Mutations in a minibinder against a Sphingomonadaceae DUF2147 domain-containing protein

Target sequence: MNRKLLTKTMAVMLAALALSPAASQAQSVNTDGDHNAGQVMGTWINPRGTVKVQTGDCGTNLCGRVVWAAPAAEADARGSGVGQLIGTELLRDYRAAGTGHYQGTVYVPDMGRTFYSTIDQRDPNDIRISGCILGGLLCKSQDWHRV

Starting binder, 67 residues: DDDDDNGGLFYMLDADPREYSSVFKLLDLKKQGLGPNSKKFKKILKTLKKYSNKKDFEKVKKAILKQ

Predicted complex (target, then binder):
């Protein structure tokens, strides 16, 4: 007889209604939305109407993630190995480089690559996103519209 | 406006993807020791010319050959 130790009791620590976990919430980062020439915060749709990217702060830099995509775009991304297009960060680590101008990198899933990139706010509802190679010698761009 | 994209949908840049991919292929060929005299290099350069506007093509060609 040994006392095998009936450890059957678990502490019925009921008390504490501590049911809500500590509230550690994501803060709204830069207030809300647009600011000055940086009206770059918002949700933007590509010219083809197939992807919406929401821009926001990621740490100290600007970023943008897919928040919506047409079904064909999602299927194509899966075929290209992206897995899950919604939530993917297409716009990465942009820093301000003058009023309404930002520099960072863009991930282009169809090409499986990131490129040096600029974002230029052309007016409150239009930004131009460029991707560049060869040290900036060749840049191509698209105009995205706020939605 | 055009038809589009049932299939190739993340053109974040207003360009045919073959323009940028041709540049990367030409740089890779140079790294392998193949220059503008090789058939492969000439073929890819022709593709770059097809998918670039004239100003960009001449600028990019010059930069690639200079290296």
């Amino acid at each position: 007889m040994n006392r095998k130790l009936l450890t059957k009791t678990m502490a019925v620590m009921l008390a504490a209604l501590a049911l809500s976990p500590a509230a550690s919430q994501a803060q709204s980062v830069n207030t809300d939305g647009d600011h000055n020439a940086g009206q770059v915060m918002g949700t933007w749709i590509n010219p083809r109407g197939t992807v919406k990217v929401q821009t926001g702060d990621c740490g100290t830099n600007l970023c943008g993630r897919v928040v919506w995509a047409a079904p064909a775009a999602e299927a194509d991304a899966r075929g290209s190995g992206v897995g899950q297009l919604i939530g993917t960060e297409l716009l990465r680590d942009y820093r301000a480089a003058g009023t309404g101008h930002y520099q960072g990198t863009v991930y282009v899933p169809d090409m499986g690559r990131t490129f040096y990139s600029t974002i230029d706010q052309r007016d409150p509802n239009d930004i131009r996103i460029s991707g560049c190679i060869l040290g900036g010698l060749l840049c191509k761009s698209q105009d995205w519209h706020r939605v | 406006d055009d038809d589009d994209d049932n299939g190739g949908l993340f053109y974040m840049l207003d360009a045919d993807p073959r323009e940028y991919s041709s540049v990367f292929k030409l740089l890779d060929l140079k790294k392998q020791g193949l220059g503008p005299n090789s058939k492969k290099f000439k073929k890819i350069l022709k593709t770059l010319k097809k998918y670039s506007n004239k100003k960009d093509f001449e600028k990019v060609k010059k930069a690639i050959l200079k290296q």

The site on the DUF2147 protein had two parts. Binder loop residues 9 to 13 lay against a surface including target Ala77, Leu85, Leu90 and Gln142. The binder's first and third helices covered a hydrophobic patch of target Phe115, Ile133, Leu134, Leu137 and Leu138, bordered by Lys140. All structures and binding outcomes here were computed, not measured. Each round mutated the best design so far, called the baseline.

In round 1, Glu19Asp in the first helix was predicted to bind less tightly than the starting design. The shorter acid kept the salt bridge to target Lys140 but no longer reached target Leu138. The pose shifted, and binder Asp56 lost its own bridge to that lysine, suggesting that length mattered as well as charge.

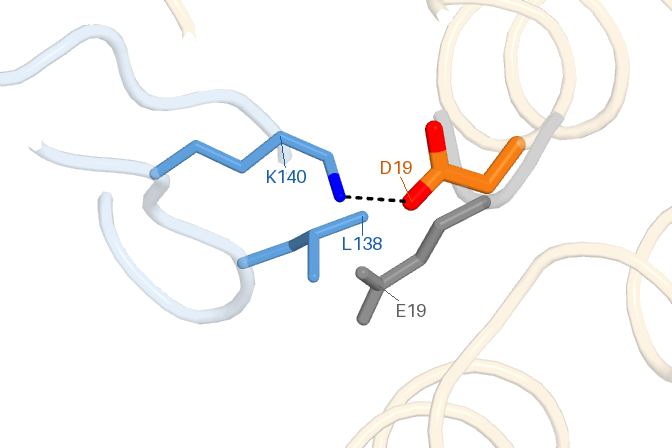
Glu19Asp beside target Leu138 and Lys140, with the old side chain gray, the new one orange and target residues blue. Here and below, any dashes link polar atoms that lie close in one sampled model; the discussion ignores those that don't recur across predictions.

In round 2, Gly7Ala + Leu9Gln + Ala15Gly + Val23Ser came out behind the baseline in prediction. Leu9's backbone hydrogen bond to target Asp110 disappeared, as did Ala15's contact with target Lys140. Ser23 only grazed target Ile133 and Leu134, where valine had packed. Lost nonpolar contact was a plausible cause, although no mutation was isolated.

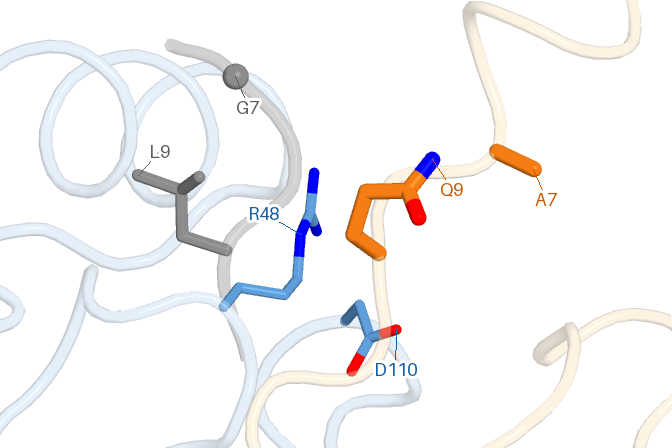
Leu9Gln and Gly7Ala near target Arg48 and Asp110, with the old binder superimposed on the new pose.

In round 3, Phe10Ile + Ala63Tyr favored modeled binding and was carried forward. In the loop, Ile10 kept phenylalanine's contacts with target Ala77 and Leu85 but exchanged Pro109 and Asp110 for the helical Ala73 and Asp76. In the third helix, Ala63 had scarcely reached target Leu137, whereas tyrosine covered both it and Leu134. Either change could have supplied the gain.

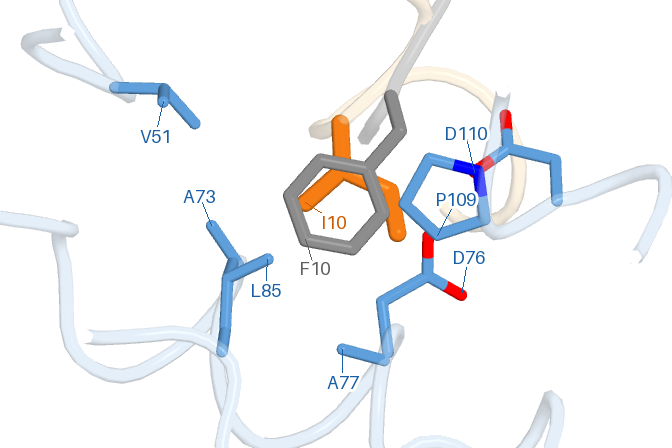
Phe10Ile among target Ala73, Asp76, Ala77, Leu85, Pro109 and Asp110.

In round 4, Tyr11Glu + Val23Ile seemed unfavorable to predicted binding. Glu11 formed a salt bridge with target Arg48 but gave up contact with target Asp110 and a backbone hydrogen bond to Gln142. Ile23 kept valine's partners. The new charge pair may not have repaid the loop's losses.

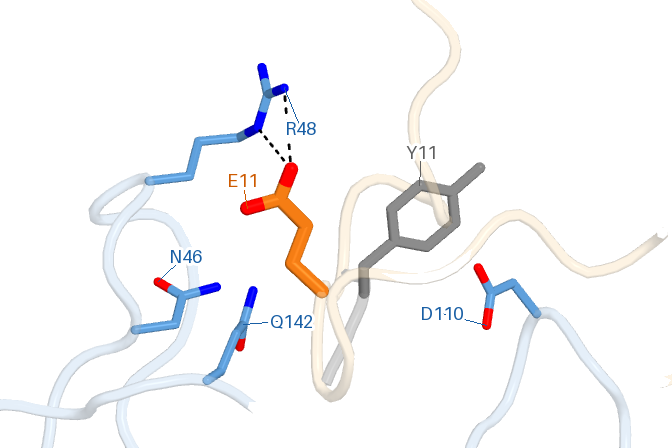
Tyr11Glu near target Asn46, Arg48, Asp110 and Gln142.

In round 5, Asp5Glu + Leu27Pro was a large predicted setback. The original residues had only brushed target Arg48 and Leu134, respectively, yet the variant could not be placed reliably on the target. Proline, which lacks a backbone amide hydrogen, may have disrupted the first helix.

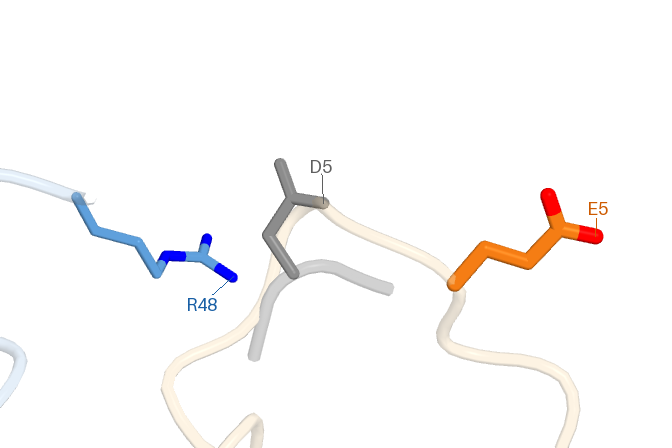
Asp5Glu near target Arg48, with the variant superimposed on the earlier pose.

In round 6, Asp14Asn + Asp56Gln destabilized the modeled complex. Position 14 lost its backbone hydrogen bond with target Ser141. In the third helix, Gln56 still touched target Leu138 but replaced the salt bridge to target Lys140 with hydrogen bonds to that lysine and the Cys139 backbone. A neutral amide was perhaps a poorer partner for the positive charge.

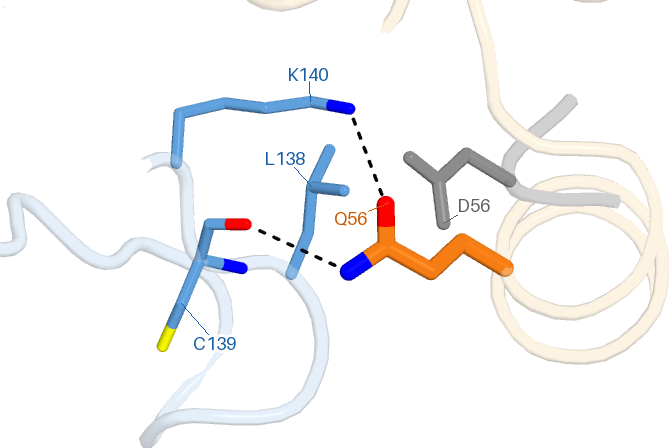
Asp56Gln beside target Leu138, Cys139 and Lys140.

In round 7, Asp5Glu + Leu13Glu + Glu19Trp + Leu27Trp was predicted to bind far less tightly than the baseline, and no dependable arrangement emerged. Leu13 had rested against target Val108, Ser130, Gly131 and Lys140, and Glu19 had paired with that lysine. Charging a packed position and removing a salt bridge were both possible causes.

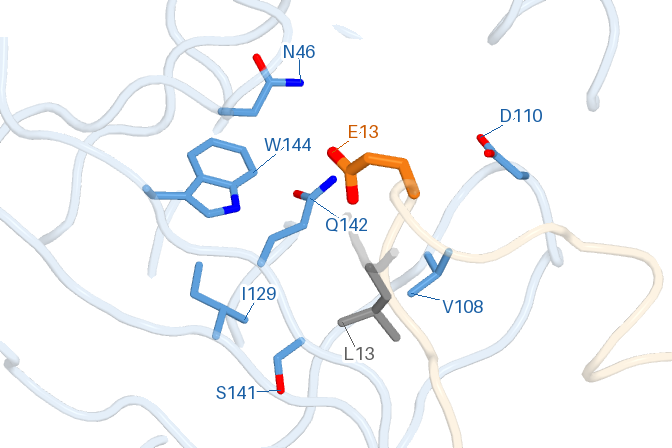
Leu13Glu near target Val108, Ile129 and Trp144, with the variant superimposed on the earlier pose.

In round 8, Gly8Tyr + Leu9Trp + Tyr20Ile + Phe24Ile fell behind the baseline in the calculation. The pose moved, and Trp9 reached target Ala77, Leu85 and Asp110. In the first helix, Ile20 lost tyrosine's contacts with target Ile133, Leu138 and Lys140, while Ile24 retained only target Arg113. The isoleucines apparently covered the patch less fully than the rings had.

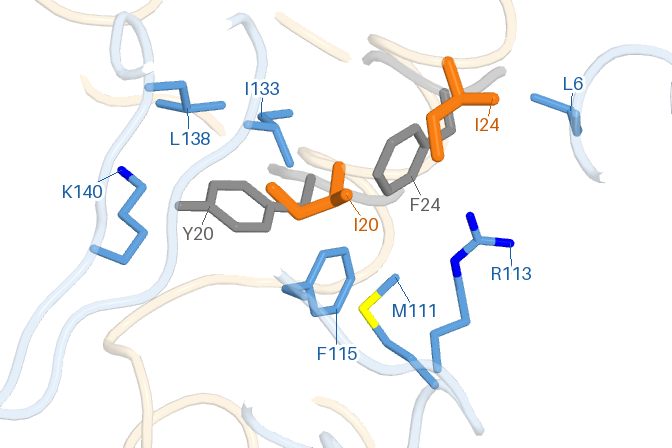
Tyr20Ile and Phe24Ile near target Met111, Arg113, Phe115, Ile133, Leu138 and Lys140.

In round 9, Asn6His + Met12Asn + Ala15Glu + Phe24Ile strongly disfavored computed binding. Met12 had nestled among target Leu90, Val106, Val108 and Trp144, whereas polar Asn12 made only a backbone hydrogen bond to target Gln142. Ile24 again lost target Phe115 and Ile133, and Glu15 hardly met target Lys140. Losing hydrophobic contact in both parts of the site probably contributed.

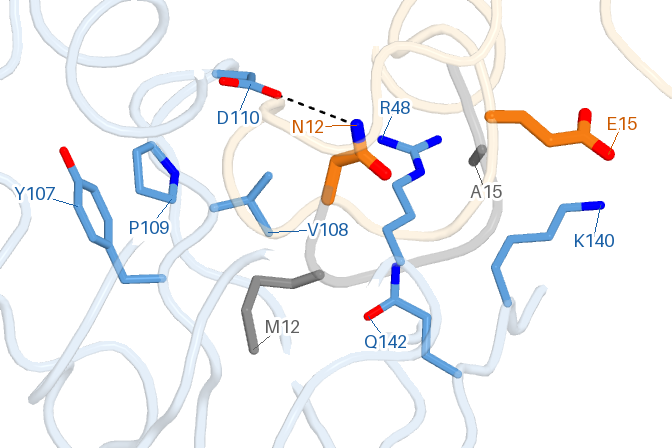
Met12Asn and Ala15Glu near target Val108, Lys140 and Gln142.

In round 10, Asp14Leu at the start of the first helix appeared unfavorable in the model. The backbone hydrogen bond with target Ser141 was lost, and the new leucine took over target Ser130 and Gly131 from binder Leu13. It thus seemed to displace a neighbor rather than extend the interface.

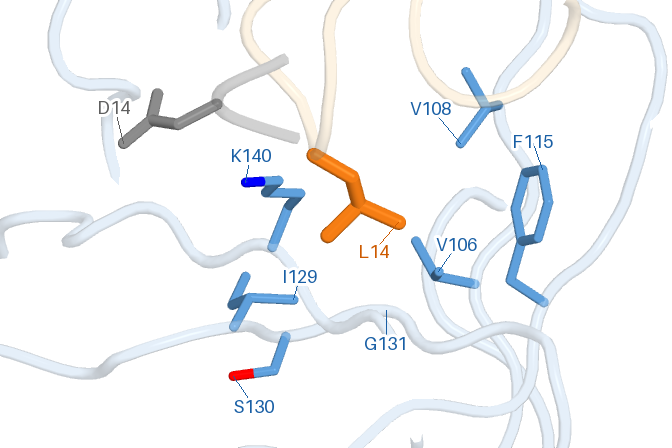
Asp14Leu near target Ser130 and Gly131, with the old binder superimposed on the new pose.

In round 11, Tyr20Gly was predicted to be a major setback. Tyrosine had packed against target Phe115, Ile133, Leu138 and Lys140 and hydrogen-bonded to the target backbone at Gly131, Leu138 and Lys140. Glycine merely skimmed target Met111, presumably leaving the patch's center uncovered, and may also have loosened the helix.

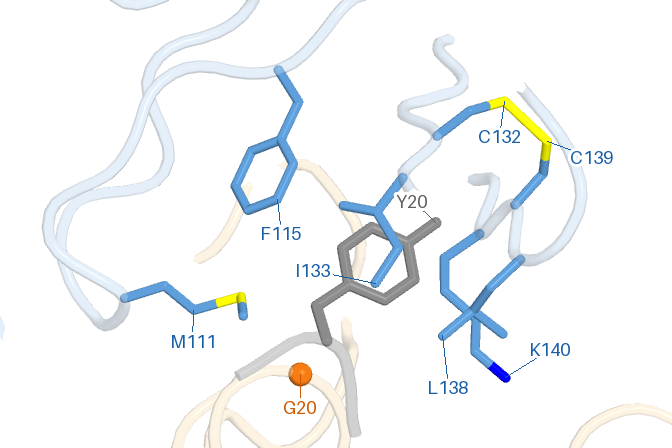
Tyr20Gly among target Met111, Phe115, Ile133, Leu138 and Lys140.

In round 12, Leu9Tyr stabilized the modeled complex and entered the baseline. This loop position kept its backbone hydrogen bond to target Thr50 and gained packing against target Asp76. The larger side chain probably helped by reaching the target helix while the backbone stayed anchored.

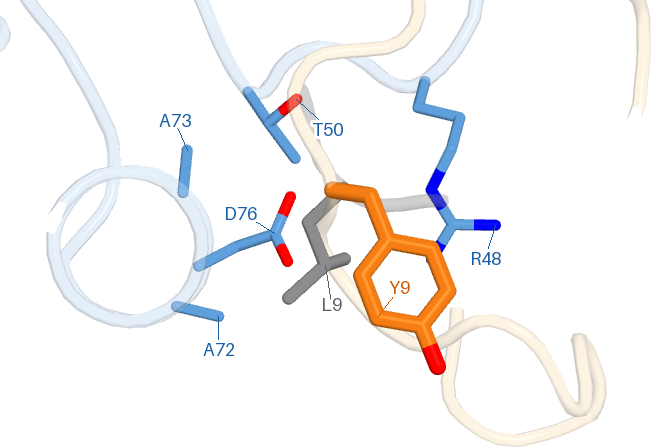
Leu9Tyr near target Arg48, Thr50, Ala72, Ala73 and Asp76.

In round 13, Glu19Tyr, taken alone, was predicted to bind much less tightly than the baseline. It removed a carboxylate paired with target Lys140, and the binder's placement became uncertain. No new contacts could be assigned, but the result suggested a need for the acid.

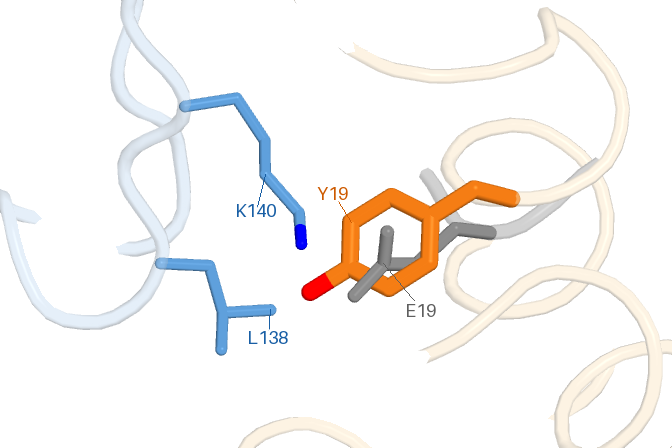
Glu19Tyr beside target Leu138 and Lys140.

In round 14, Tyr11Val + Met12Phe + Asp14Glu + Tyr20Phe trailed the baseline in prediction. Positions 11 and 14 lost their backbone hydrogen bonds to target Gln142 and Ser141, respectively. Phe12 kept target Val108 but traded Leu90, Ile129 and Trp144 for Val106 and Gly131. Phe20 preserved the ring's packing without its hydrogen bonds. These effects could not be separated.

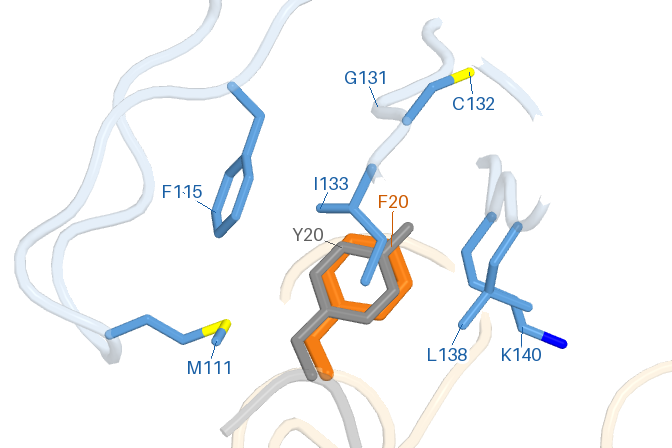
Tyr20Phe among target Met111, Phe115, Gly131, Ile133, Leu138 and Lys140.

In round 15, Tyr20Val + Val23Tyr heavily disfavored modeled binding. Val20 retained only target Met111 and Phe115, while Tyr23 kept target Ile133 and exchanged Leu134 for Leu138. A ring one helical turn away apparently could not replace the ring at position 20.

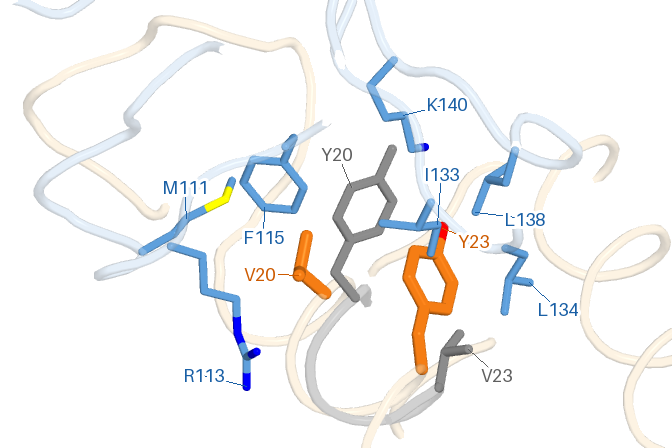
Tyr20Val and Val23Tyr near target Met111, Phe115, Ile133, Leu134 and Leu138.

In round 16, Gly7Ala + Tyr9Trp + Met12Ile + Glu19Ser seemed highly unfavorable to computed binding. Trp9 still met target Asp76 but lacked the backbone hydrogen bond to target Thr50, and Ile12 swapped target Val108 and Ile129 for Val106. Ser19 could not form the salt bridge to target Lys140, a likely contributor given the earlier changes at position 19.

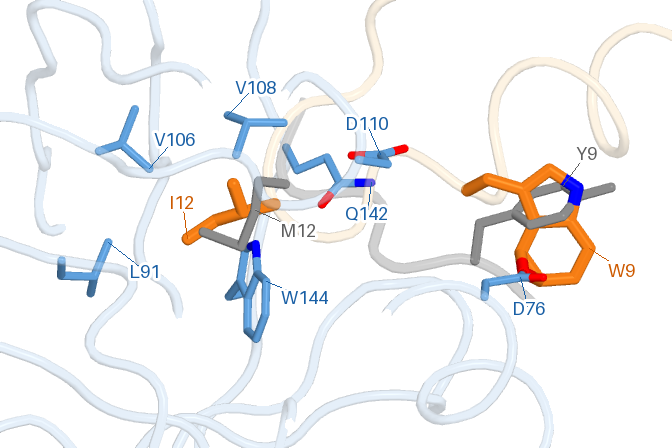
Met12Ile and Tyr9Trp near target Asp76, Val106, Val108 and Trp144.

In round 17, Tyr20Phe alone was predicted to be roughly a wash and was not adopted. The hydrogen bonds to the target backbone and the contact with target Met111 disappeared, but the ring still lay against target Phe115, Ile133, Leu138 and Lys140. This implied that the ring mattered more than the hydroxyl.

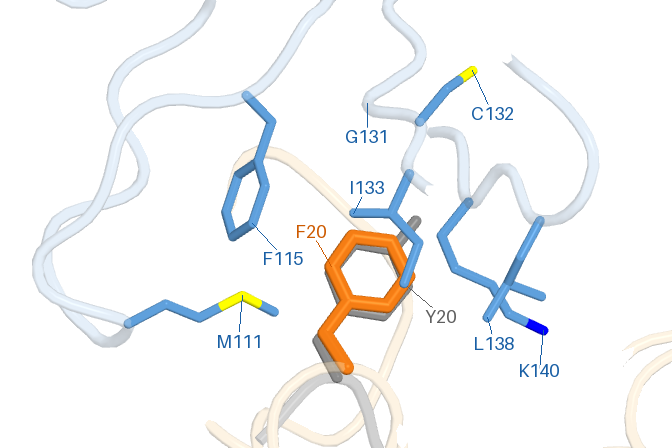
Tyr20Phe beside target Phe115, Gly131, Ile133, Leu138 and Lys140.

In round 18, Tyr11Val + Pro17Lys + Tyr20Phe + Ser38Asp stabilized the modeled complex and was kept. Val11 retained the backbone hydrogen bond to target Gln142 and added nonpolar contacts with target Leu90 and Val108, while binder Met12 left target Leu90, Ile129 and Trp144. In the first helix, Lys17 kept proline's contact with target Met111 and added a salt bridge to target Asp110. Phe20 stayed on the patch, and Asp38 had no lasting target contact. Val11 and Lys17 were plausible sources of the gain, but neither was tested alone.

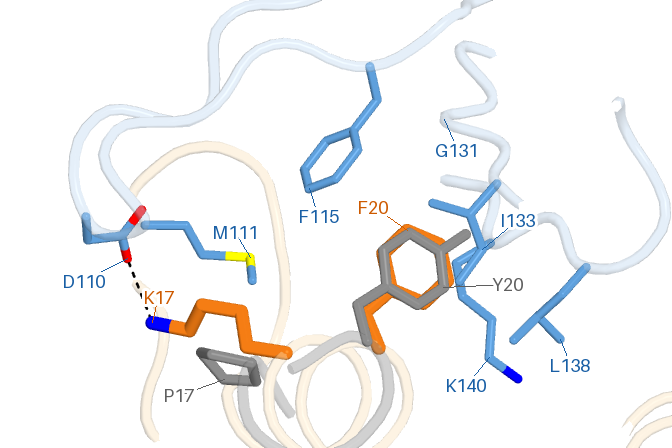
Tyr20Phe and Pro17Lys near target Asp110, Met111, Phe115, Ile133 and Lys140.

The best design carried Leu9Tyr + Phe10Ile + Tyr11Val + Pro17Lys + Tyr20Phe + Ser38Asp + Ala63Tyr. It was predicted to bind far better than the start, with a confidently modeled interface.

Final sequence: DDDDDNGGYIVMLDADKREFSSVFKLLDLKKQGLGPNDKKFKKILKTLKKYSNKKDFEKVKKYILKQ

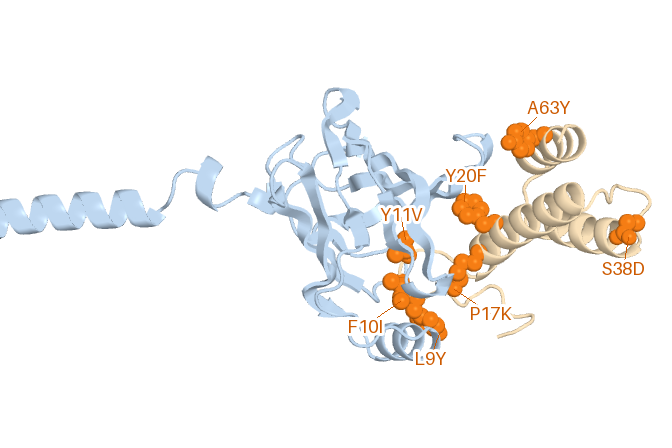
The final complex, with the target pale blue, the binder pale orange and side chains differing from the start as orange spheres.

Overall, the predictions favored an aromatic ring, tyrosine or phenylalanine, at binder position 20, with Val23, Phe24, Val60 and Tyr63 covering the surrounding hydrophobic patch. They favored glutamate at position 19 opposite target Lys140, accompanied by binder Asp56, and the best design also paired Lys17 with target Asp110. In the binder loop, they favored Tyr9 against the target helix, followed by nonpolar Ile10, Val11 and Met12, with backbone hydrogen bonds to target Asn46, Thr50 and Gln142. Single mutations argued against removing the ring at 20, shortening or neutralizing the acid at 19, and placing leucine at 14. Combined mutations argued, less conclusively, against polar residues at 12, 13 or 23, isoleucine at 24, a neutral amide at 56 and proline at 27.